# Editing a minibinder against a Streptomyces histidine phosphatase family protein

The target is a histidine phosphatase family protein from Streptomyces.

Target sequence: MARPCRIFTGTSVIPSSFLGCRPRPYRVYAPLMKSAVVRVQFVRRPFDDDSRRARFGHGDPCPGHEGLRGPDTGDWAGRTLDEISAEDPAAVHRWLTDPDYAPPGGESVTALIARVGAALAGLAAGTHRAVVDQAVVRAAVVHALELPAAAFWRLDVRPDTVTTLTGRLGRWNLQLGRPLDT

Starting binder: SIVEEHLAEARAEGIEISEEALARLLAVKEEAVARRYGGRASPEEYERDLWDFYDRIRKLFTMF

Co-folded model of the target and the binder:
Amino acid sequence: MARPCRIFTGTSVIPSSFLGCRPRPYRVYAPLMKSAVVRVQFVRRPFDDDSRRARFGHGDPCPGHEGLRGPDTGDWAGRTLDEISAEDPAAVHRWLTDPDYAPPGGESVTALIARVGAALAGLAAGTHRAVVDQAVVRAAVVHALELPAAAFWRLDVRPDTVTTLTGRLGRWNLQLGRPLDT
Amino acid sequence: SIVEEHLAEARAEGIEISEEALARLLAVKEEAVARRYGGRASPEEYERDLWDFYDRIRKLFTMF
């Protein structure tokens, strides 16, 4: 293997390419190419009474993983679809159709995807298990597979399954929902 | 109808969505479709766009 060819001038080193010595390429060592693997196991949080009554969520926390908290619906949080659509049905339509639109004081689908993506990128090596809103699982899949934001609405994540992302160097593989062991 | 079908699907998932809310959102959607296509959408394009919109309403409250 070629190594840097050194020409000594006092206390400095000169690469061999300037003085006729051939420097050895700095080898990317095989252990360095075995970068750490991140595995994230998402469990969809069970329905609560608010969801059953079509109330917008409050951005429920995910302990230990702040960036995996539920979607922030801003001024809509805790209110029903009936209430919001009576006041501003165009805003509801826009939120459902424009991924860059955000409820007042809340976050858009695009912003949610970006936040969850940043959280994934910040995870330490190893296995993480997170109980999250389905929206967070959808956002993670959209980010990980580099899908268009509109694909967010085309994903269904069953509550009785585990969705797994396995990543290295920003590349993610998705394992589609595996049944929870009952 | 499409509306009745989507109400039944939401109910099967345990989510209560009012007929009044759906009617308001449908009216907004129909106006938006008219603007988007200038009244020139084929019946298939219109039905696909409407179906997709109702599917998103159904999925909305499963996400929290």

None of these binders was made or tested; all structures and binding effects are predictions.

## Candidate 1

What happens with I to K at position 17, A to K at 21, K to R at 29 and L to A at 60?

Result: The edits are predicted to be neutral, so the starting binder remains the baseline. In helix 3, alanine 60 still touches the target's W95 and W153 but loses F56 and L96. In helix 2, R29 adds a hydrogen bond to target H93, and K21 shifts from target L81 to D82. Gains and losses may cancel.

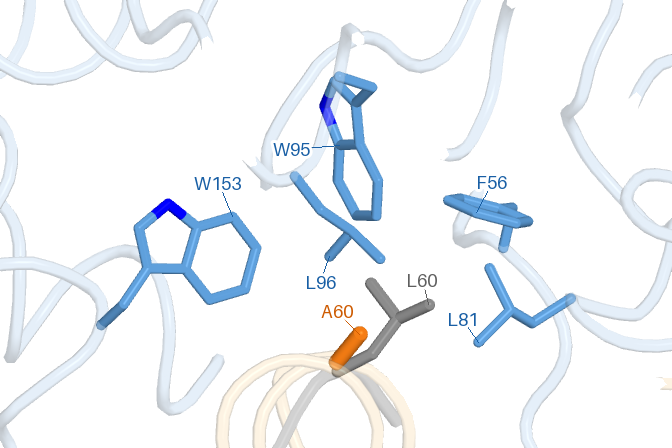
L to A at position 60 near target F56, W95, L96 and W153, with the old side chain gray, the new one orange and target residues blue. The close-ups each come from a single predicted structure, whose polar contacts are dashed; the description keeps to bonds found in a majority of the models.

## Candidate 2

What about V to M at position 28, I to M at 57, F to T at 61 and T to Q at 62?

Result: Predicted affinity is much lower. At the end of helix 3, F61 lies against the target's A54, R55, F56 and L81, whereas threonine reaches only A54. Q62 loses hydrogen bonds to target R44 and R138. The methionines keep their predecessors' partners, making 61 and 62 the likelier causes.

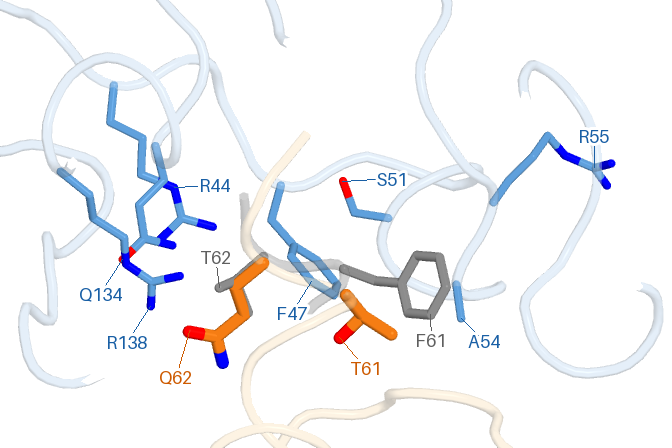
F to T at position 61 and T to Q at 62, near target R44, A54, R55, Q134 and R138.

## Candidate 3

How does L to V at position 25 fare?

Result: Predicted affinity is essentially unchanged, and the baseline stays. This helix 2 residue gives up the target's L81, S85 and P89, keeps V92 and picks up H93. A smaller hydrophobic side chain apparently suffices.

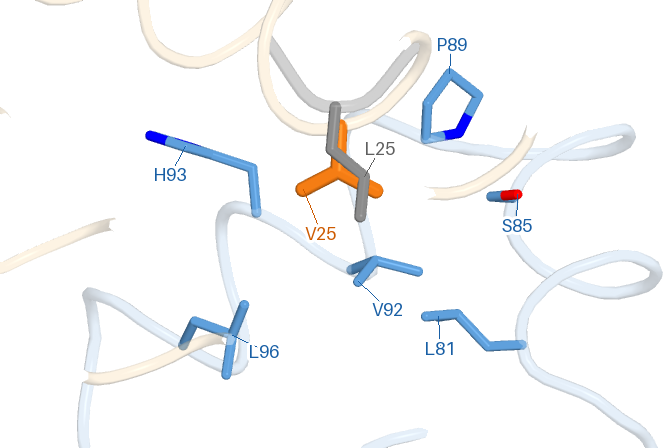
L to V at position 25, near target L81, S85, P89, V92 and H93.

## Candidate 4

What does F to S at position 53 do?

Result: The edit is predicted to be deleterious. From helix 3, phenylalanine covers the target's H93, L96 and T97. Small, polar serine makes no lasting contact, probably leaving that patch exposed.

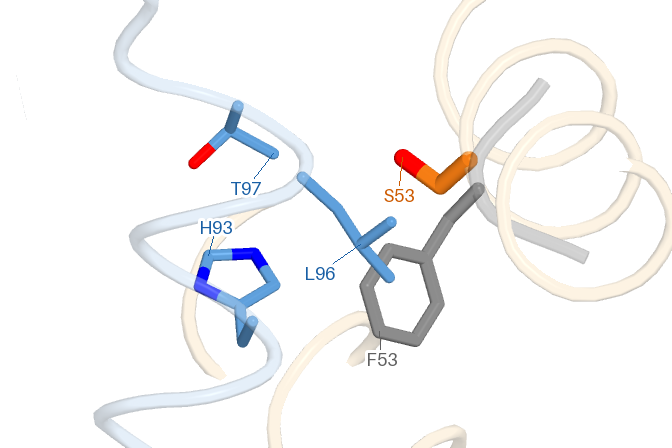
F to S at position 53, near target H93, L96 and T97.

## Candidate 5

What comes of I to Y at position 15, V to A at 28 and L to V at 60?

Result: Predicted affinity is higher, and this becomes the baseline. Y15, in a loop, meets the target's F47 as isoleucine did, now with an aromatic ring. A28 retains only target P89, while V60 keeps F56, W95 and W153. The binder's E16 also gains a salt bridge to target R53. The loop may sit better, but no single edit can take the credit.

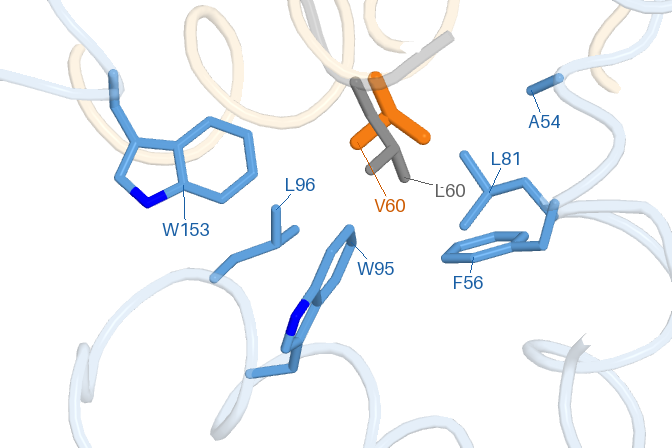
L to V at position 60, near target F56, W95, L96 and W153.

## Candidate 6

Does M to L at position 63 change anything?

Result: The swap is predicted to be neutral and is not kept. In the binder's tail, leucine fits against the same target residues, W95, A135, F152 and W153, adds R138 and preserves the backbone hydrogen bonds to Q134 and A135. This largely aromatic pocket seems to accept either hydrophobic side chain.

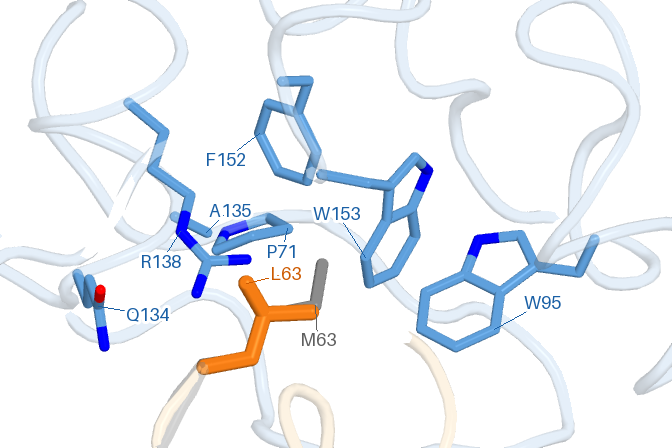
M to L at position 63, near target W95, A135, R138, F152 and W153.

## Candidate 7

And S to T at position 18?

Result: Predicted affinity holds steady, so serine stays. Both loop residues carry a hydroxyl and hydrogen-bond to the target's D82. Threonine's extra packing there brings no evident benefit.

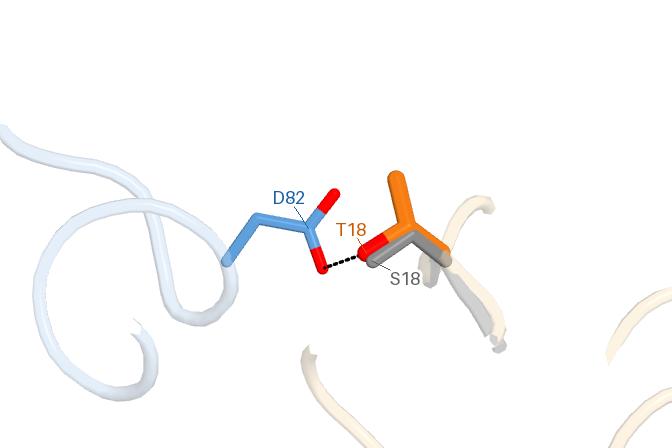
S to T at position 18, beside target D82.

## Candidate 8

What follows from Y to F at position 15, E to S at 16, K to R at 59 and M to D at 63?

Result: Together they are predicted to be strongly deleterious. D63 leaves the aromatic pocket, a poor setting for a charge, and pairs with target R44. S16 loses its hold on target R52 and R53, and F15 moves from F47 to R52. R59 forms a salt bridge with target D156 but approaches the like-charged R138. Any of these could contribute.

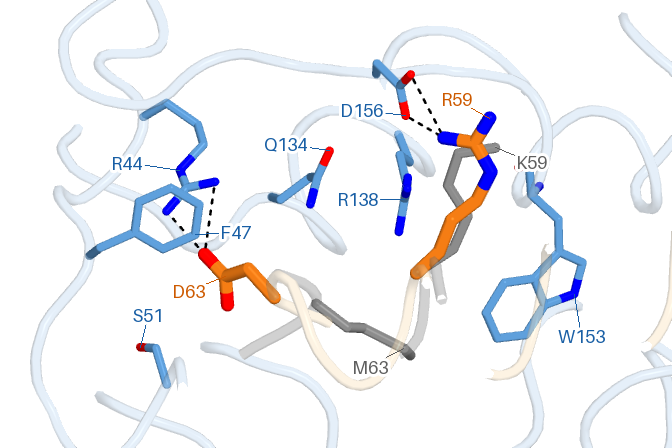
M to D at position 63 and K to R at 59, near target R44, R138, W153 and D156.

## Candidate 9

How do F to V at position 53, I to V at 57 and F to L at 64 turn out?

Result: Predicted affinity is far lower, and the binder cannot be placed reliably, so its new contacts are unknown. In the baseline, F53 covers the target's H93 and L96, the terminal F64 rests on F56, G57, P71 and T73, and I57 contributes little contact. Removing both rings is a plausible cause.

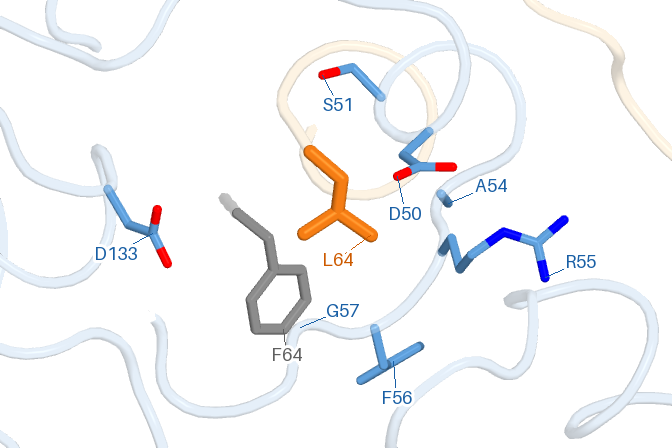
F to L at position 64, overlaid on the baseline's pose near target A54, R55, F56 and G57.

## Candidate 10

What about E to D at position 16, A to I at 21, A to W at 32 and F to L at 61?

Result: Predicted affinity is sharply lower. The shorter D16 loses the salt bridge to target R53 and its backbone bond to R52. L61 keeps only A54, where phenylalanine also reaches target R52, R53 and L81. Added contacts in helix 2, from I21 to target S85 and A86 and from W32 to H93, apparently cannot compensate.

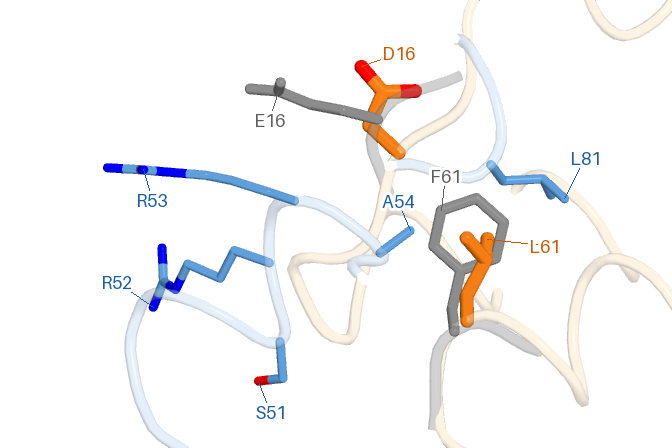
F to L at position 61 and E to D at 16, near target R52, R53, A54 and L81.

## Candidate 11

What does F to S at position 61 do by itself?

Result: This edit is predicted to be deleterious. Serine only grazes the target's F47, S51 and A54, abandoning R52, R53 and L81. As with threonine and leucine, the likely problem is that it cannot span the surface the ring covers.

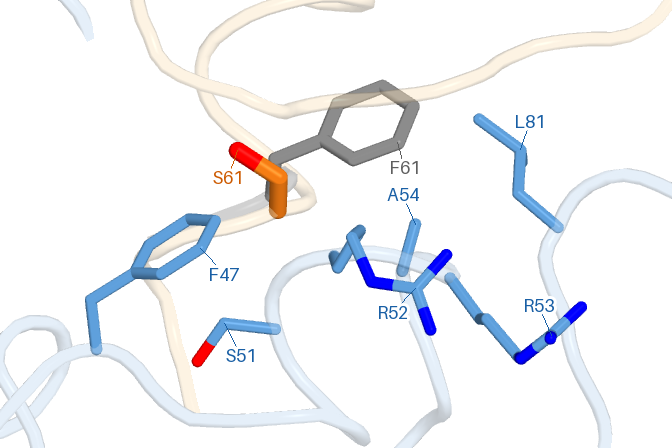
F to S at position 61, near target R52, R53, A54 and L81.

## Candidate 12

Does S to T at position 42 matter?

Result: The change is predicted to be neutral, leaving the baseline in place. Neither side chain engages the target from this loop.

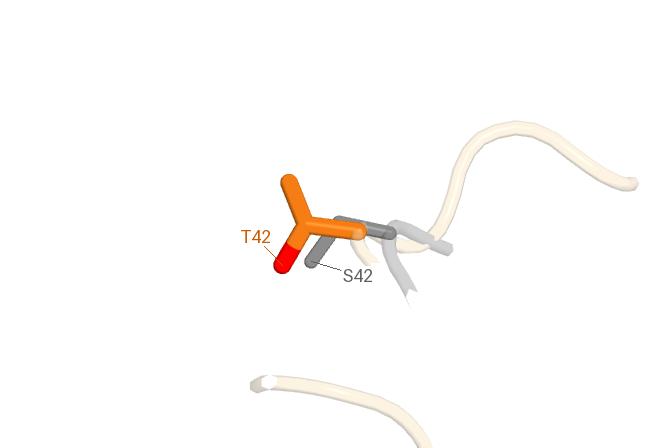
S to T at position 42, with no target residue close enough to show.

## Candidate 13

How does K to A at position 29 fare?

Result: The edit is predicted to be beneficial and joins the baseline. Lysine leans on the target's H93, which alanine scarcely reaches. Elsewhere, the binder's L25 gains target L81 and K59 forms a salt bridge with D156. Alanine favors helices and may help helix 2 settle, though the local contacts do not explain the gain.

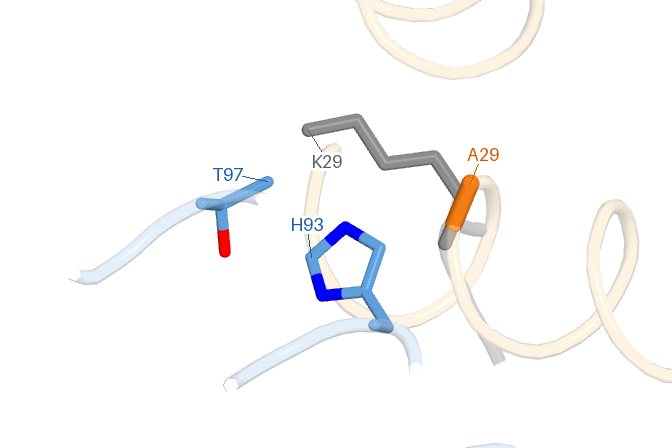
K to A at position 29, near target H93 and T97.

## Candidate 14

What happens with I to Y at position 17?

Result: Predicted affinity is lower. Tyrosine presses against the target's L81 and D82, which isoleucine only brushes from this loop. However, the binder's L25 loses L81 and K59 loses its salt bridge to D156, so the bulky ring may shift the fit.

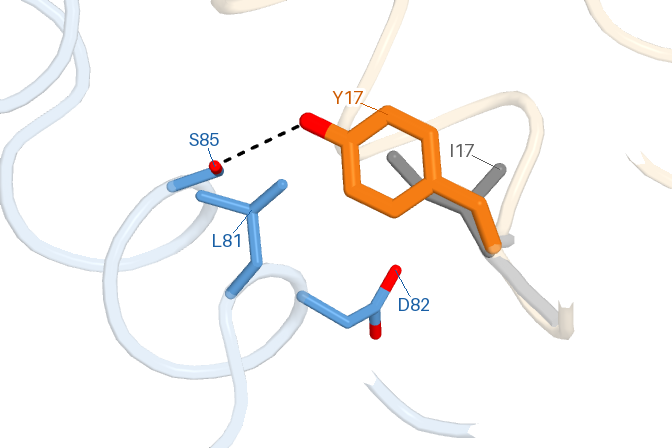
I to Y at position 17, near target L81, D82 and S85.

## Candidate 15

What comes of A to L at position 10, L to F at 26, Y to R at 46 and D to Y at 49?

Result: Predicted affinity is higher, and all four edits enter the baseline. Only Y49, in helix 3, reaches the target, making a hydrogen bond to H93 that the shorter aspartate lacks. The binder's R58 also gains a salt bridge to target D156. The other edits, spread across the three helices, might act through the fold; their shares cannot be separated.

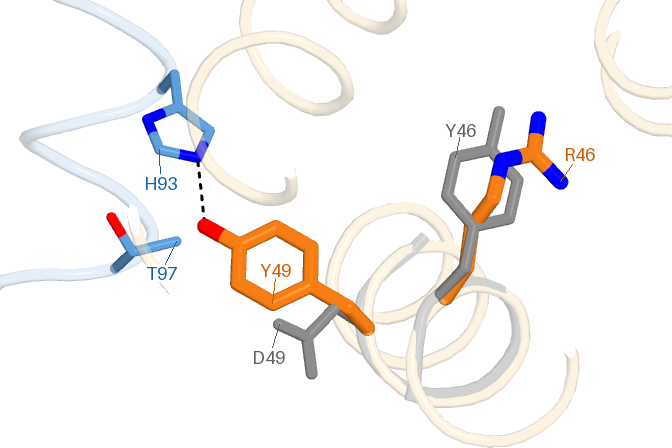
D to Y at position 49 and Y to R at 46, with target H93 and T97.

## Candidate 16

What about E to K at position 16, L to V at 25, R to K at 58 and F to H at 64?

Result: The set is predicted to be highly deleterious. The more polar H64 leaves the target's F56, G57, P71 and T73. Charge reversal at 16 removes the salt bridge to target R53, and K58 loses the one to D156. V25 keeps only target V92, but that edit was neutral alone, making it a less likely cause.

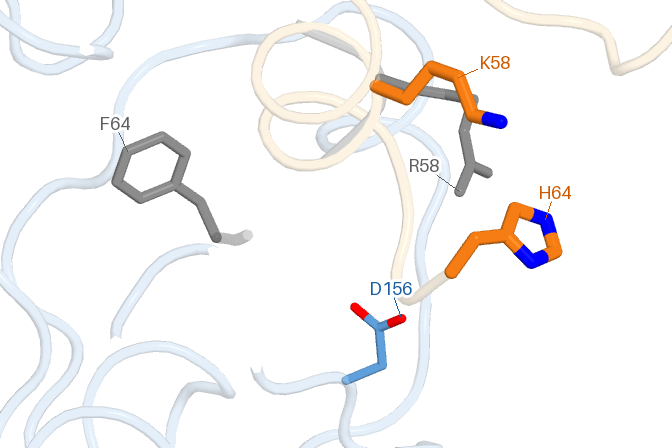
F to H at position 64 and R to K at 58 near target D156, with the old binder overlaid on the new pose.

## Candidate 17

How do R to H at position 24, A to Q at 29, F to S at 53 and R to Q at 56 turn out?

Result: Predicted affinity is much lower. S53 again vacates the target's H93 and L96. The shorter H24 and Q56 lose hydrogen bonds to the backbones of target A86 and L96, respectively, and Q56 also loses W153. Q29 hardly engages the target. These losses probably compound the cost of S53.

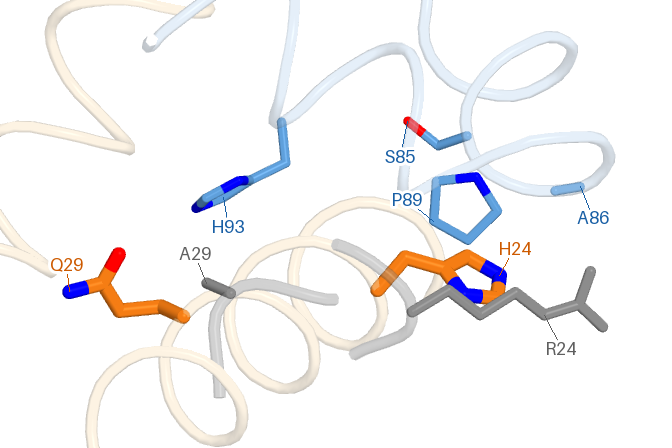
R to H at position 24 and A to Q at 29, near target S85, A86, P89 and H93.

## What this target wants

The best design is candidate 15, which also carries the edits of candidates 5 and 13. Its predicted affinity is far higher than the starting binder's, and its interface is modelled with confidence.

Final binder: SIVEEHLAELRAEGYEISEEALARLFAAAEEAVARRYGGRASPEERERYLWDFYDRIRKVFTMF

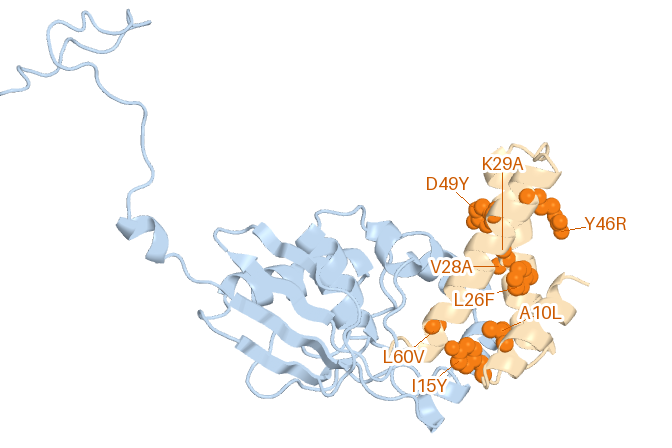
The final complex, with the target pale blue, the binder pale orange and side chains that differ from the start as orange spheres.

The predictions favor an interface carried by helix 3 and the tail. Phenylalanine suits binder position 53, over target H93 and L96, and position 61, across R52, R53, A54 and L81. Grouped edits suggest the same for 64, against target F56 and P71. Methionine or leucine at 63 fills the pocket lined by target W95, F152 and W153, with valine alongside at 60.

Around this core, the favored binder has E16 for target R53, a hydroxyl at 18 for D82, R58 for D156 and T62 for Q134. R24, R56 and K59 bond to the target's backbone, and Y49 to its H93. Most of these polar choices were tested only in groups. Alanine is favored at 29, while 25 accepts leucine or valine.

The predictions argue against shrinking the phenylalanines or enlarging 17 to tyrosine and, less certainly, against placing a charge at 63 or replacing the glutamate at 16.